Biochemist: A tyrosine stands out on a strand of our target, a bacterial HTH hxlR-type domain-containing protein, at the site where a 90-residue minibinder is modelled.

The target is: MYERKIPVDLDCPLRLTISLLNSKWKSCILDELRHKPLRPSELHKLFPEATPRVLDMQLKELVIDGLVDKTIYPELPPRSEYAITPLGMTLIPIIDAMIEWGERNKTLFKAKFGRSACDGVGD

The starting binder is: MSLKELFEEVIKLWIEHIEMHIERPGEKKEIEVLKKIKEKLEKIEKEGLKKENLKELIEYLEEEKKEGFAKNFTGINVLEAFLKAVLENQ

Structure prediction before any mutation:
């Protein structure tokens, strides 16, 4: 069943912010990248529940949106890395607030939502 | 936090971000471009968000993008977009 994505509304700051993070993995990817750049293979290992295709698509969207950059280092073989950008770093306090709220309230919602992909990755 | 304070904070984050890339292995030409970007960001930080300094860096980034720099560092596009947003809010 296709789930329709809500178009970005640039005149609404809240909806803009939500649209940048409204996916299964993007906020978790940013949370993992906050400390250091990571290679694609390292990111795939951190998100085993994500297929590589889905994860790479969400990484590509983060790059397009300017929240992550991709750097190619000309080694043999070439090394690529993803790094959170300064723009992406400004979202980290928002992500932290969402994590704190989730931790404080997850007992109330645990039966309704079952397993969370972010819970499986954050260990 | 005011918009000006946010922009100034993000400039500092860009300086740190560029320095991180300078410290990693890379080609001499690529590192020279990154060092020049850092120098121009530091001027913006030191002199406060002056239009002439913002335009100078934007023009430099556009020149380096024409030479293909973005293929190895997509962050140049993000920096340029940020600087244009700062300029529009002067």
């Amino acid at each position: 069943m296709y789930e329709r994505k809500i178009p970005v509304d640039l005149d609404c700051p809240l909806r803009l912010t939500i649209s940048l993070l409204n996916s299964k993995w993007k906020s978790c990817i940013l949370d993992e990248l906050r400390h250091k750049p990571l290679r694609p293979s390292e990111l795939h290992k951190l998100f085993p529940e994500a297929t590589p295709r889905v994860l790479d698509m969400q990484l590509k969207e983060l790059v397009i949106d300017g929240l992550v950059d991709k750097t190619i280092y000309p080694e043999l073989p070439p090394r690529s890395e993803y790094a959170i950008t300064p723009l992406g770093m400004t979202l980290i306090p928002i992500i932290d607030a969402m994590i704190e709220w989730g931790e404080r309230n997850k007992t109330l919602f645990k039966a309704k939502f079952g397993r969370s992909a972010c819970d499986g990755v954050g260990d | 936090m005011s918009l000006k304070e946010l922009f100034e904070e993000v400039i500092k984050l860009w300086i740190e971000h560029i320095e991180m890339h300078i410290e990693r292995p890379g080609e001499k030409k690529e590192i020279e471009v990154l060092k020049k970007i850092k120098e121009k960001l530091e001027k913006i930080e030191k002199e406060g968000l002056k239009k002439e300094n913002l335009k100078e860096l934007i023009e430099y980034l556009e020149e380096e993008k024409k030479e293909g720099f973005a293929k190895n560092f997509t962050g140049i596009n993000v920096l340029e977009a940020f600087l244009k947003a700062v300029l529009e809010n002067q």

How do they meet?

Structural biologist: Every structure here is computed, and every verdict on binding is a prediction from a modelled interface, not a measurement. The binder's first helix lies against target Pro86, Asp69, Pro37, Glu81 and that tyrosine, Tyr73. A binder loop and the start of helix 4 pair with the target strand's backbone at Lys70 and Ile72. Each mutant is compared with the template, the best design so far.

Biochemist: What does W14Y do in helix 1?

Structural biologist: It ranks lower. Binder Trp14 rests on target Pro86, whereas the tyrosine mutant cannot be placed reliably. The larger indole may cover the proline better.

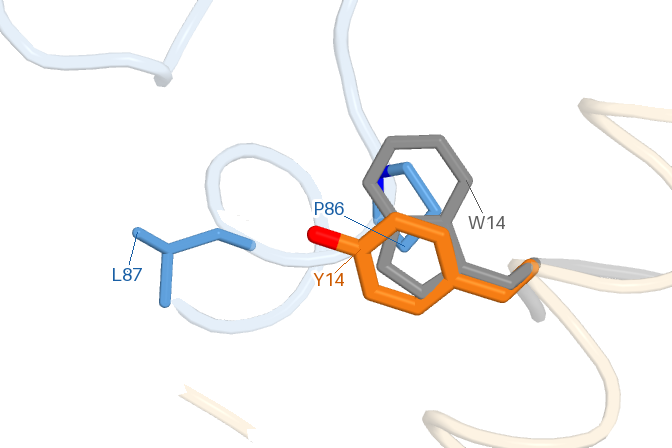
W14Y near target Pro86 and Leu87, with the old side chain gray, the new one orange and target residues blue. Only one of the repeated predictions is pictured each time, with dashes for its possible hydrogen bonds; the text follows the consensus of the predictions, so the two can differ.

Biochemist: And T74Y, in helix 4?

Structural biologist: That is a poorer predicted binder. Binder Thr74 touches target Val63 and hydrogen-bonds to the Lys70 backbone through both its backbone and its hydroxyl. The mutant's position is uncertain; perhaps a ring is too bulky here.

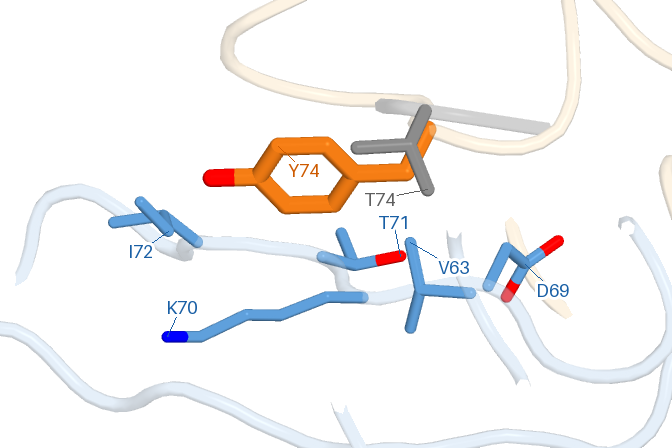
T74Y laid onto the template's pose, with target Val63, Asp69, Lys70, Thr71 and Ile72.

Biochemist: What about P25V+N72V?

Structural biologist: It ranks far higher and becomes the template. In helix 1, binder Val25 sits against target Tyr73, which proline only grazes. Loop residue Val72 keeps asparagine's backbone bond to target Ile72, and binder Glu30 gains contact with target Pro74. Better packing may help, but neither mutation can be credited alone.

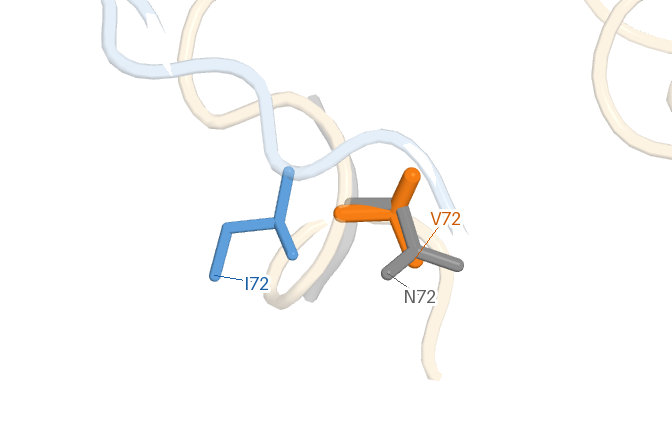
N72V beside target Ile72.

Biochemist: How does H17F fare in helix 1?

Structural biologist: It scores below the template. Binder His17 hydrogen-bonds to target Asp69 and touches Pro86. Phenylalanine contacts both, plus target Ala83 and Thr85, but cannot make that bond. Binder Thr74 and Gly75 bond to the aspartate instead, while Glu30 leaves target Pro74. The carboxylate probably prefers a polar ring beside it.

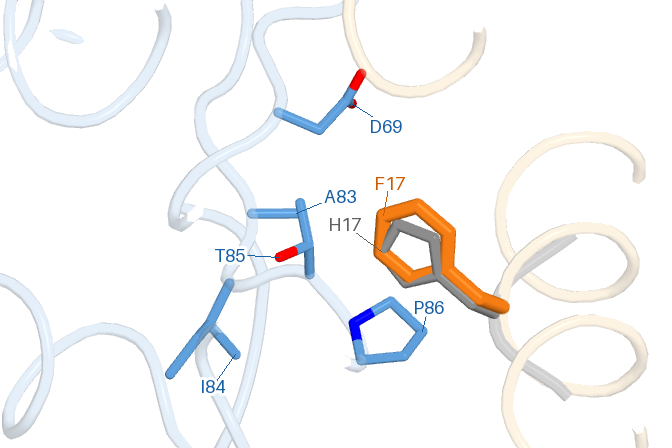
H17F among target Asp69, Ala83, Ile84, Thr85 and Pro86.

Biochemist: What happens in the loop with V72W?

Structural biologist: It ranks about level, so valine stays. Tryptophan keeps the backbone bond to target Ile72 and adds packing against it, without evident benefit.

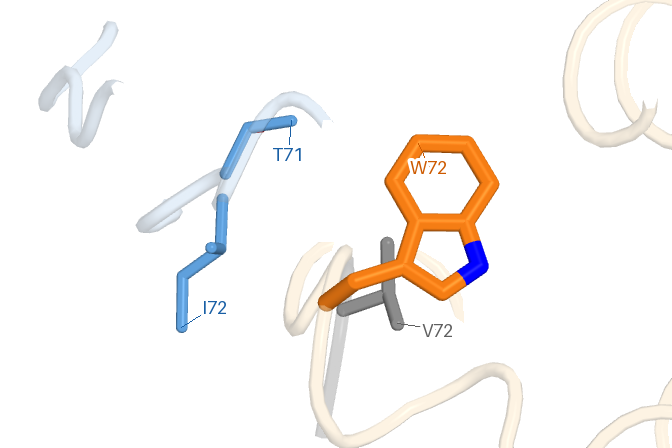
V72W near target Thr71 and Ile72.

Biochemist: And a different ring, V72Y?

Structural biologist: Again the ranking hardly moves. Tyrosine also retains the bond and leans on target Ile72, suggesting that covering this isoleucine adds little.

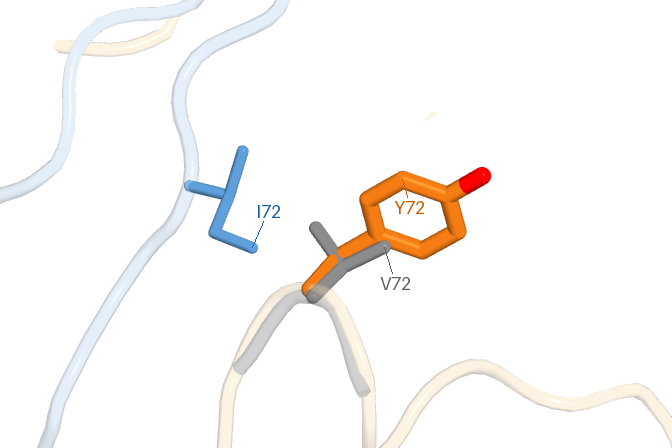
V72Y beside target Ile72.

Biochemist: What does R24V do in helix 1?

Structural biologist: It is predicted to destabilize the complex greatly. Binder Arg24 lies against target Pro37 and Tyr73, forms a salt bridge with Glu81 and bonds through its backbone to Arg79. The mutant has no dependable placement, plausibly because valine lacks both reach and charge.

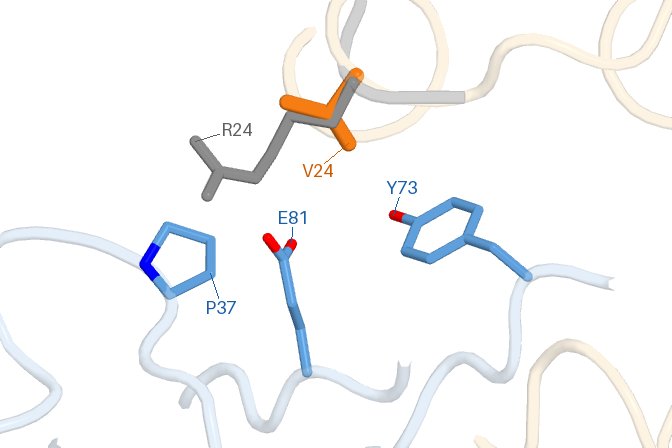
R24V with target Pro37, Tyr73 and Glu81.

Biochemist: How about V72T?

Structural biologist: It scores alongside the template. Threonine resembles valine in shape, and the bond to target Ile72 persists, as it needs only backbone atoms.

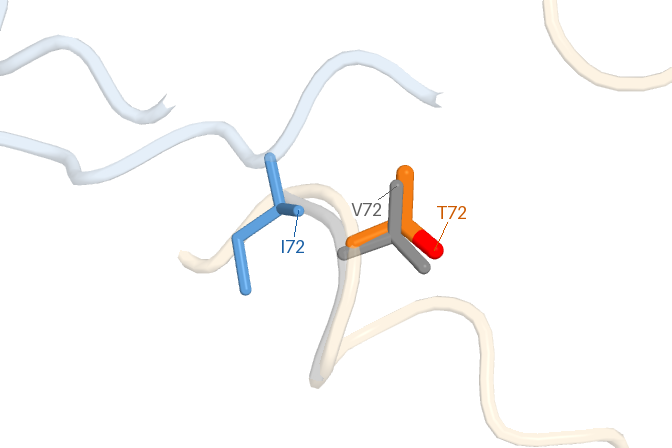
V72T next to target Ile72.

Biochemist: And L6I, early in helix 1?

Structural biologist: Predicted binding is essentially unchanged. Neither leucine nor its isomer makes a lasting contact with the target.

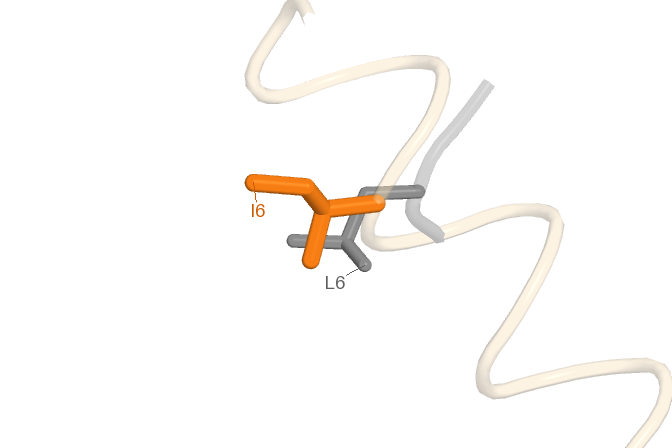
L6I, with no target residue close enough to draw.

Biochemist: What comes of T74Q?

Structural biologist: A much poorer predicted binder. Glutamine keeps the backbone pairing with target Lys70, but loses threonine's side-chain bond there and its contact with target Val63. Binder Glu30 and Phe73 also leave target Pro74 and Asp69, respectively. Polarity alone seems insufficient: threonine holds both a hydroxyl and a methyl close to the backbone.

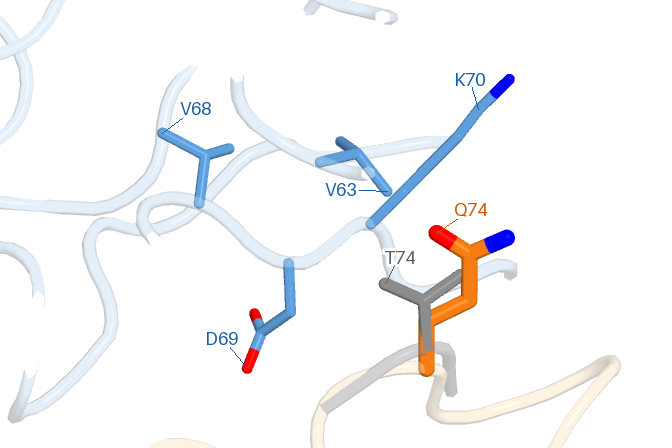
T74Q with target Val63, Val68, Asp69 and Lys70.

Biochemist: Where does V25F rank?

Structural biologist: Higher, and it becomes the template. Valine contacts target Tyr73, while phenylalanine spans Thr71, Tyr73 and Pro74. Binder Thr74 also gains packing against target Lys70. A broad ring probably suits this patch of aromatic and proline surface.

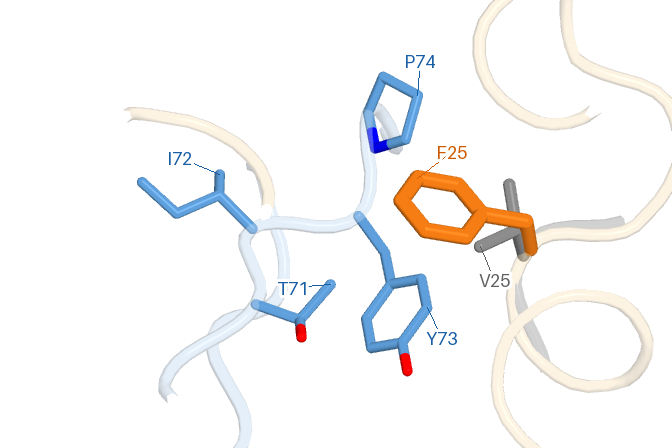
V25F with target Thr71, Ile72, Tyr73 and Pro74.

Biochemist: What about H21L, one helical turn away?

Structural biologist: It scores about the same and is not kept. Binder His21 hydrogen-bonds to target Asp69, Thr71 and Tyr73; leucine simply rests against Thr71, and binder Thr74 loses its packing with target Lys70. The contacts don't explain why losing those bonds costs so little.

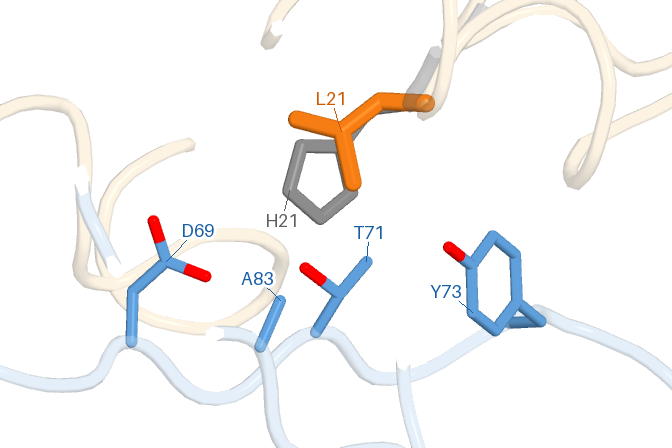
H21L among target Asp69, Thr71, Tyr73 and Ala83.

Biochemist: And F73Y, in the binder's loop?

Structural biologist: It is a comparable predicted binder, so phenylalanine stays. The ring still touches target Asp69, now adding a hydrogen bond to it and contact with target Thr71. Binder Arg24 loses its backbone bond to target Arg79. The exchange brings no clear advantage.

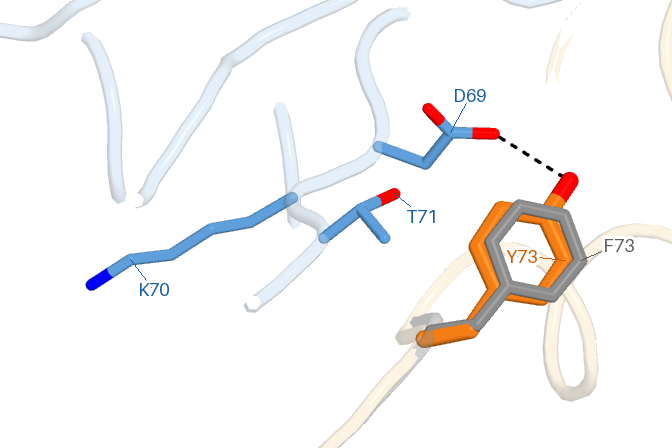
F73Y near target Asp69, Lys70 and Thr71.

Biochemist: How does R24M+F73R come out?

Structural biologist: Far below the template, with no trustworthy arrangement of the complex. Methionine cannot reproduce binder Arg24's salt bridge to target Glu81, and arginine replaces the ring lying against target Asp69. Either change could be responsible.

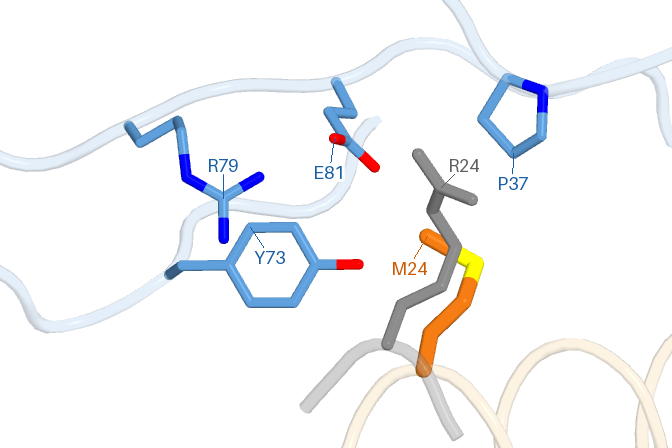
R24M with target Pro37, Tyr73, Arg79 and Glu81.

Biochemist: And F25H+F73R?

Structural biologist: That ranks far lower too. Binder His25 merely brushes target Tyr73, giving up phenylalanine's broad contact, and binder Arg73 lies against target Thr71 instead of Asp69. Binder His21 and Arg24 also lose their contacts with target Tyr73. New interactions with target Ile84, Pro74 and Ile72 apparently cannot compensate, though the two mutations' effects cannot be separated.

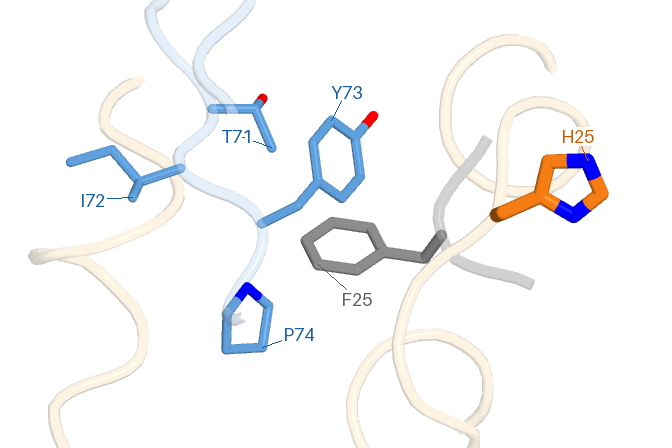
F25H with target Thr71, Ile72, Tyr73 and Pro74.

Biochemist: What does R24V do now that the binder carries Phe25?

Structural biologist: It again scores far below its template. Valine touches target Tyr73, but arginine's interactions with target Pro37, Arg79 and Glu81 disappear, and binder Phe73 leaves target Asp69. Arginine's length and charge seem valuable despite the like charge of target Arg79 nearby.

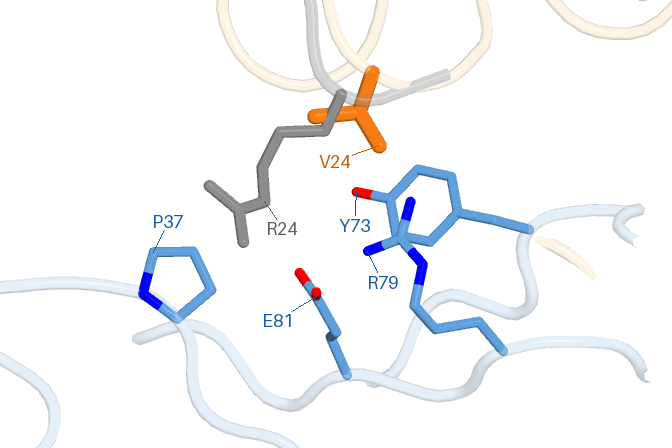
R24V among target Pro37, Tyr73, Arg79 and Glu81.

Biochemist: What about the loop pair K71R+F73V?

Structural biologist: It is predicted to destabilize the complex. Binder residue 71 only skims target Ile72 either way, while valine makes glancing contact where phenylalanine rests on target Asp69. Binder Thr74 and Gly75 gain bonds to that aspartate, and Arg24 loses its bond to target Arg79. The missing ring is a plausible cause, but is not isolated here.

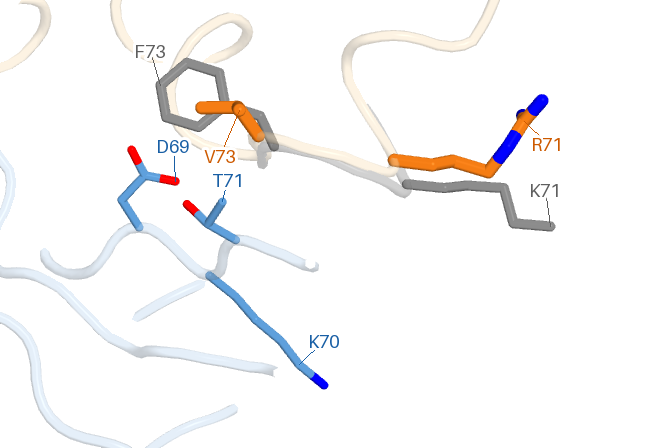
K71R+F73V near target Asp69, Lys70 and Thr71.

Biochemist: How does L6Y fare?

Structural biologist: It scores above the template and replaces it. Tyrosine reaches Thr90 on a target helix, where leucine has no steady partner. Binder His17 gains a bond to the backbone of target Ile84, while binder Arg24 loses its bond to target Arg79. Since isoleucine changes little here, the ring's extra reach is the likely advantage.

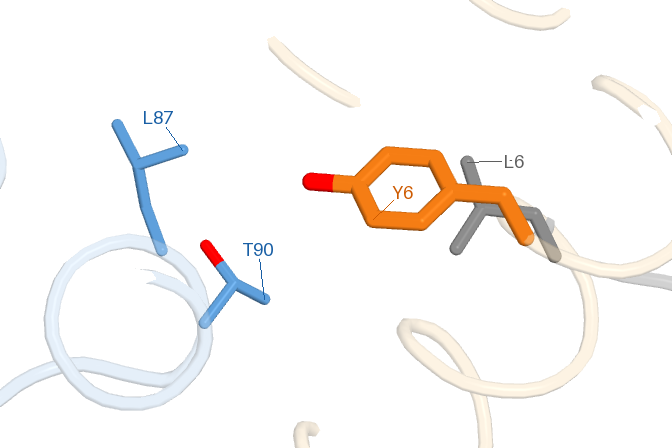
L6Y near target Leu87 and Thr90.

Biochemist: And V72T on this template?

Structural biologist: It ranks about the same, so valine remains. Either residue supplies the backbone bond to target Ile72.

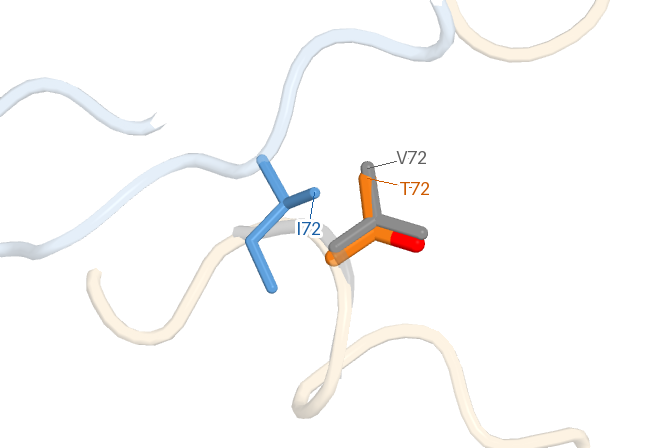
V72T beside target Ile72.

Biochemist: Which design ranks highest overall?

Structural biologist: The one carrying L6Y+P25F+N72V, a far better predicted binder than the start, with a confidently modelled interface.

Its sequence is: MSLKEYFEEVIKLWIEHIEMHIERFGEKKEIEVLKKIKEKLEKIEKEGLKKENLKELIEYLEEEKKEGFAKVFTGINVLEAFLKAVLENQ

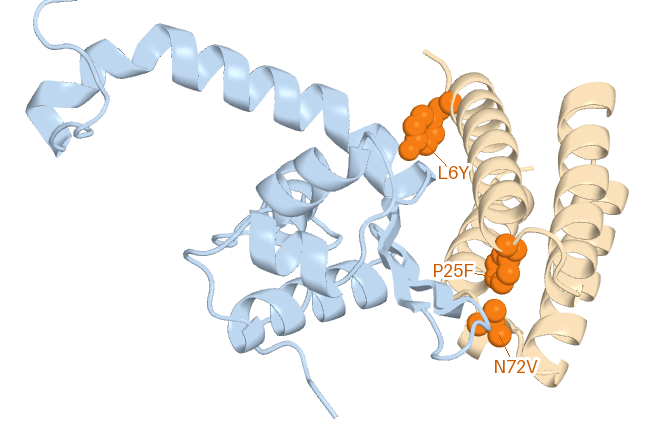
The whole final complex, with the target pale blue, the binder pale orange and side chains that differ from the start as orange spheres.

Biochemist: So what does this target want from a binder?

Structural biologist: The predictions favor a helix with large side chains that reach the target: binder Tyr6 against target Thr90, Leu13 and Trp14 against target Pro86, and Phe25 across target Thr71, Tyr73 and Pro74. Among these, they favor polar partners for the target's acids, with binder His17 bonding to Asp69 and the long, positive Arg24 pairing with Glu81.

Along the target strand, they favor backbone pairing through binder positions 72 and 74, with compact threonine at 74 and probably an aromatic ring at 73. Binder position 72 tolerates varied side chains, and 21 accepts leucine. The changes to avoid in the binder are shrinking Trp14, making His17 nonpolar, trading Arg24 for a short neutral residue and enlarging Thr74. Extra contacts alone do not guarantee a better predicted binder.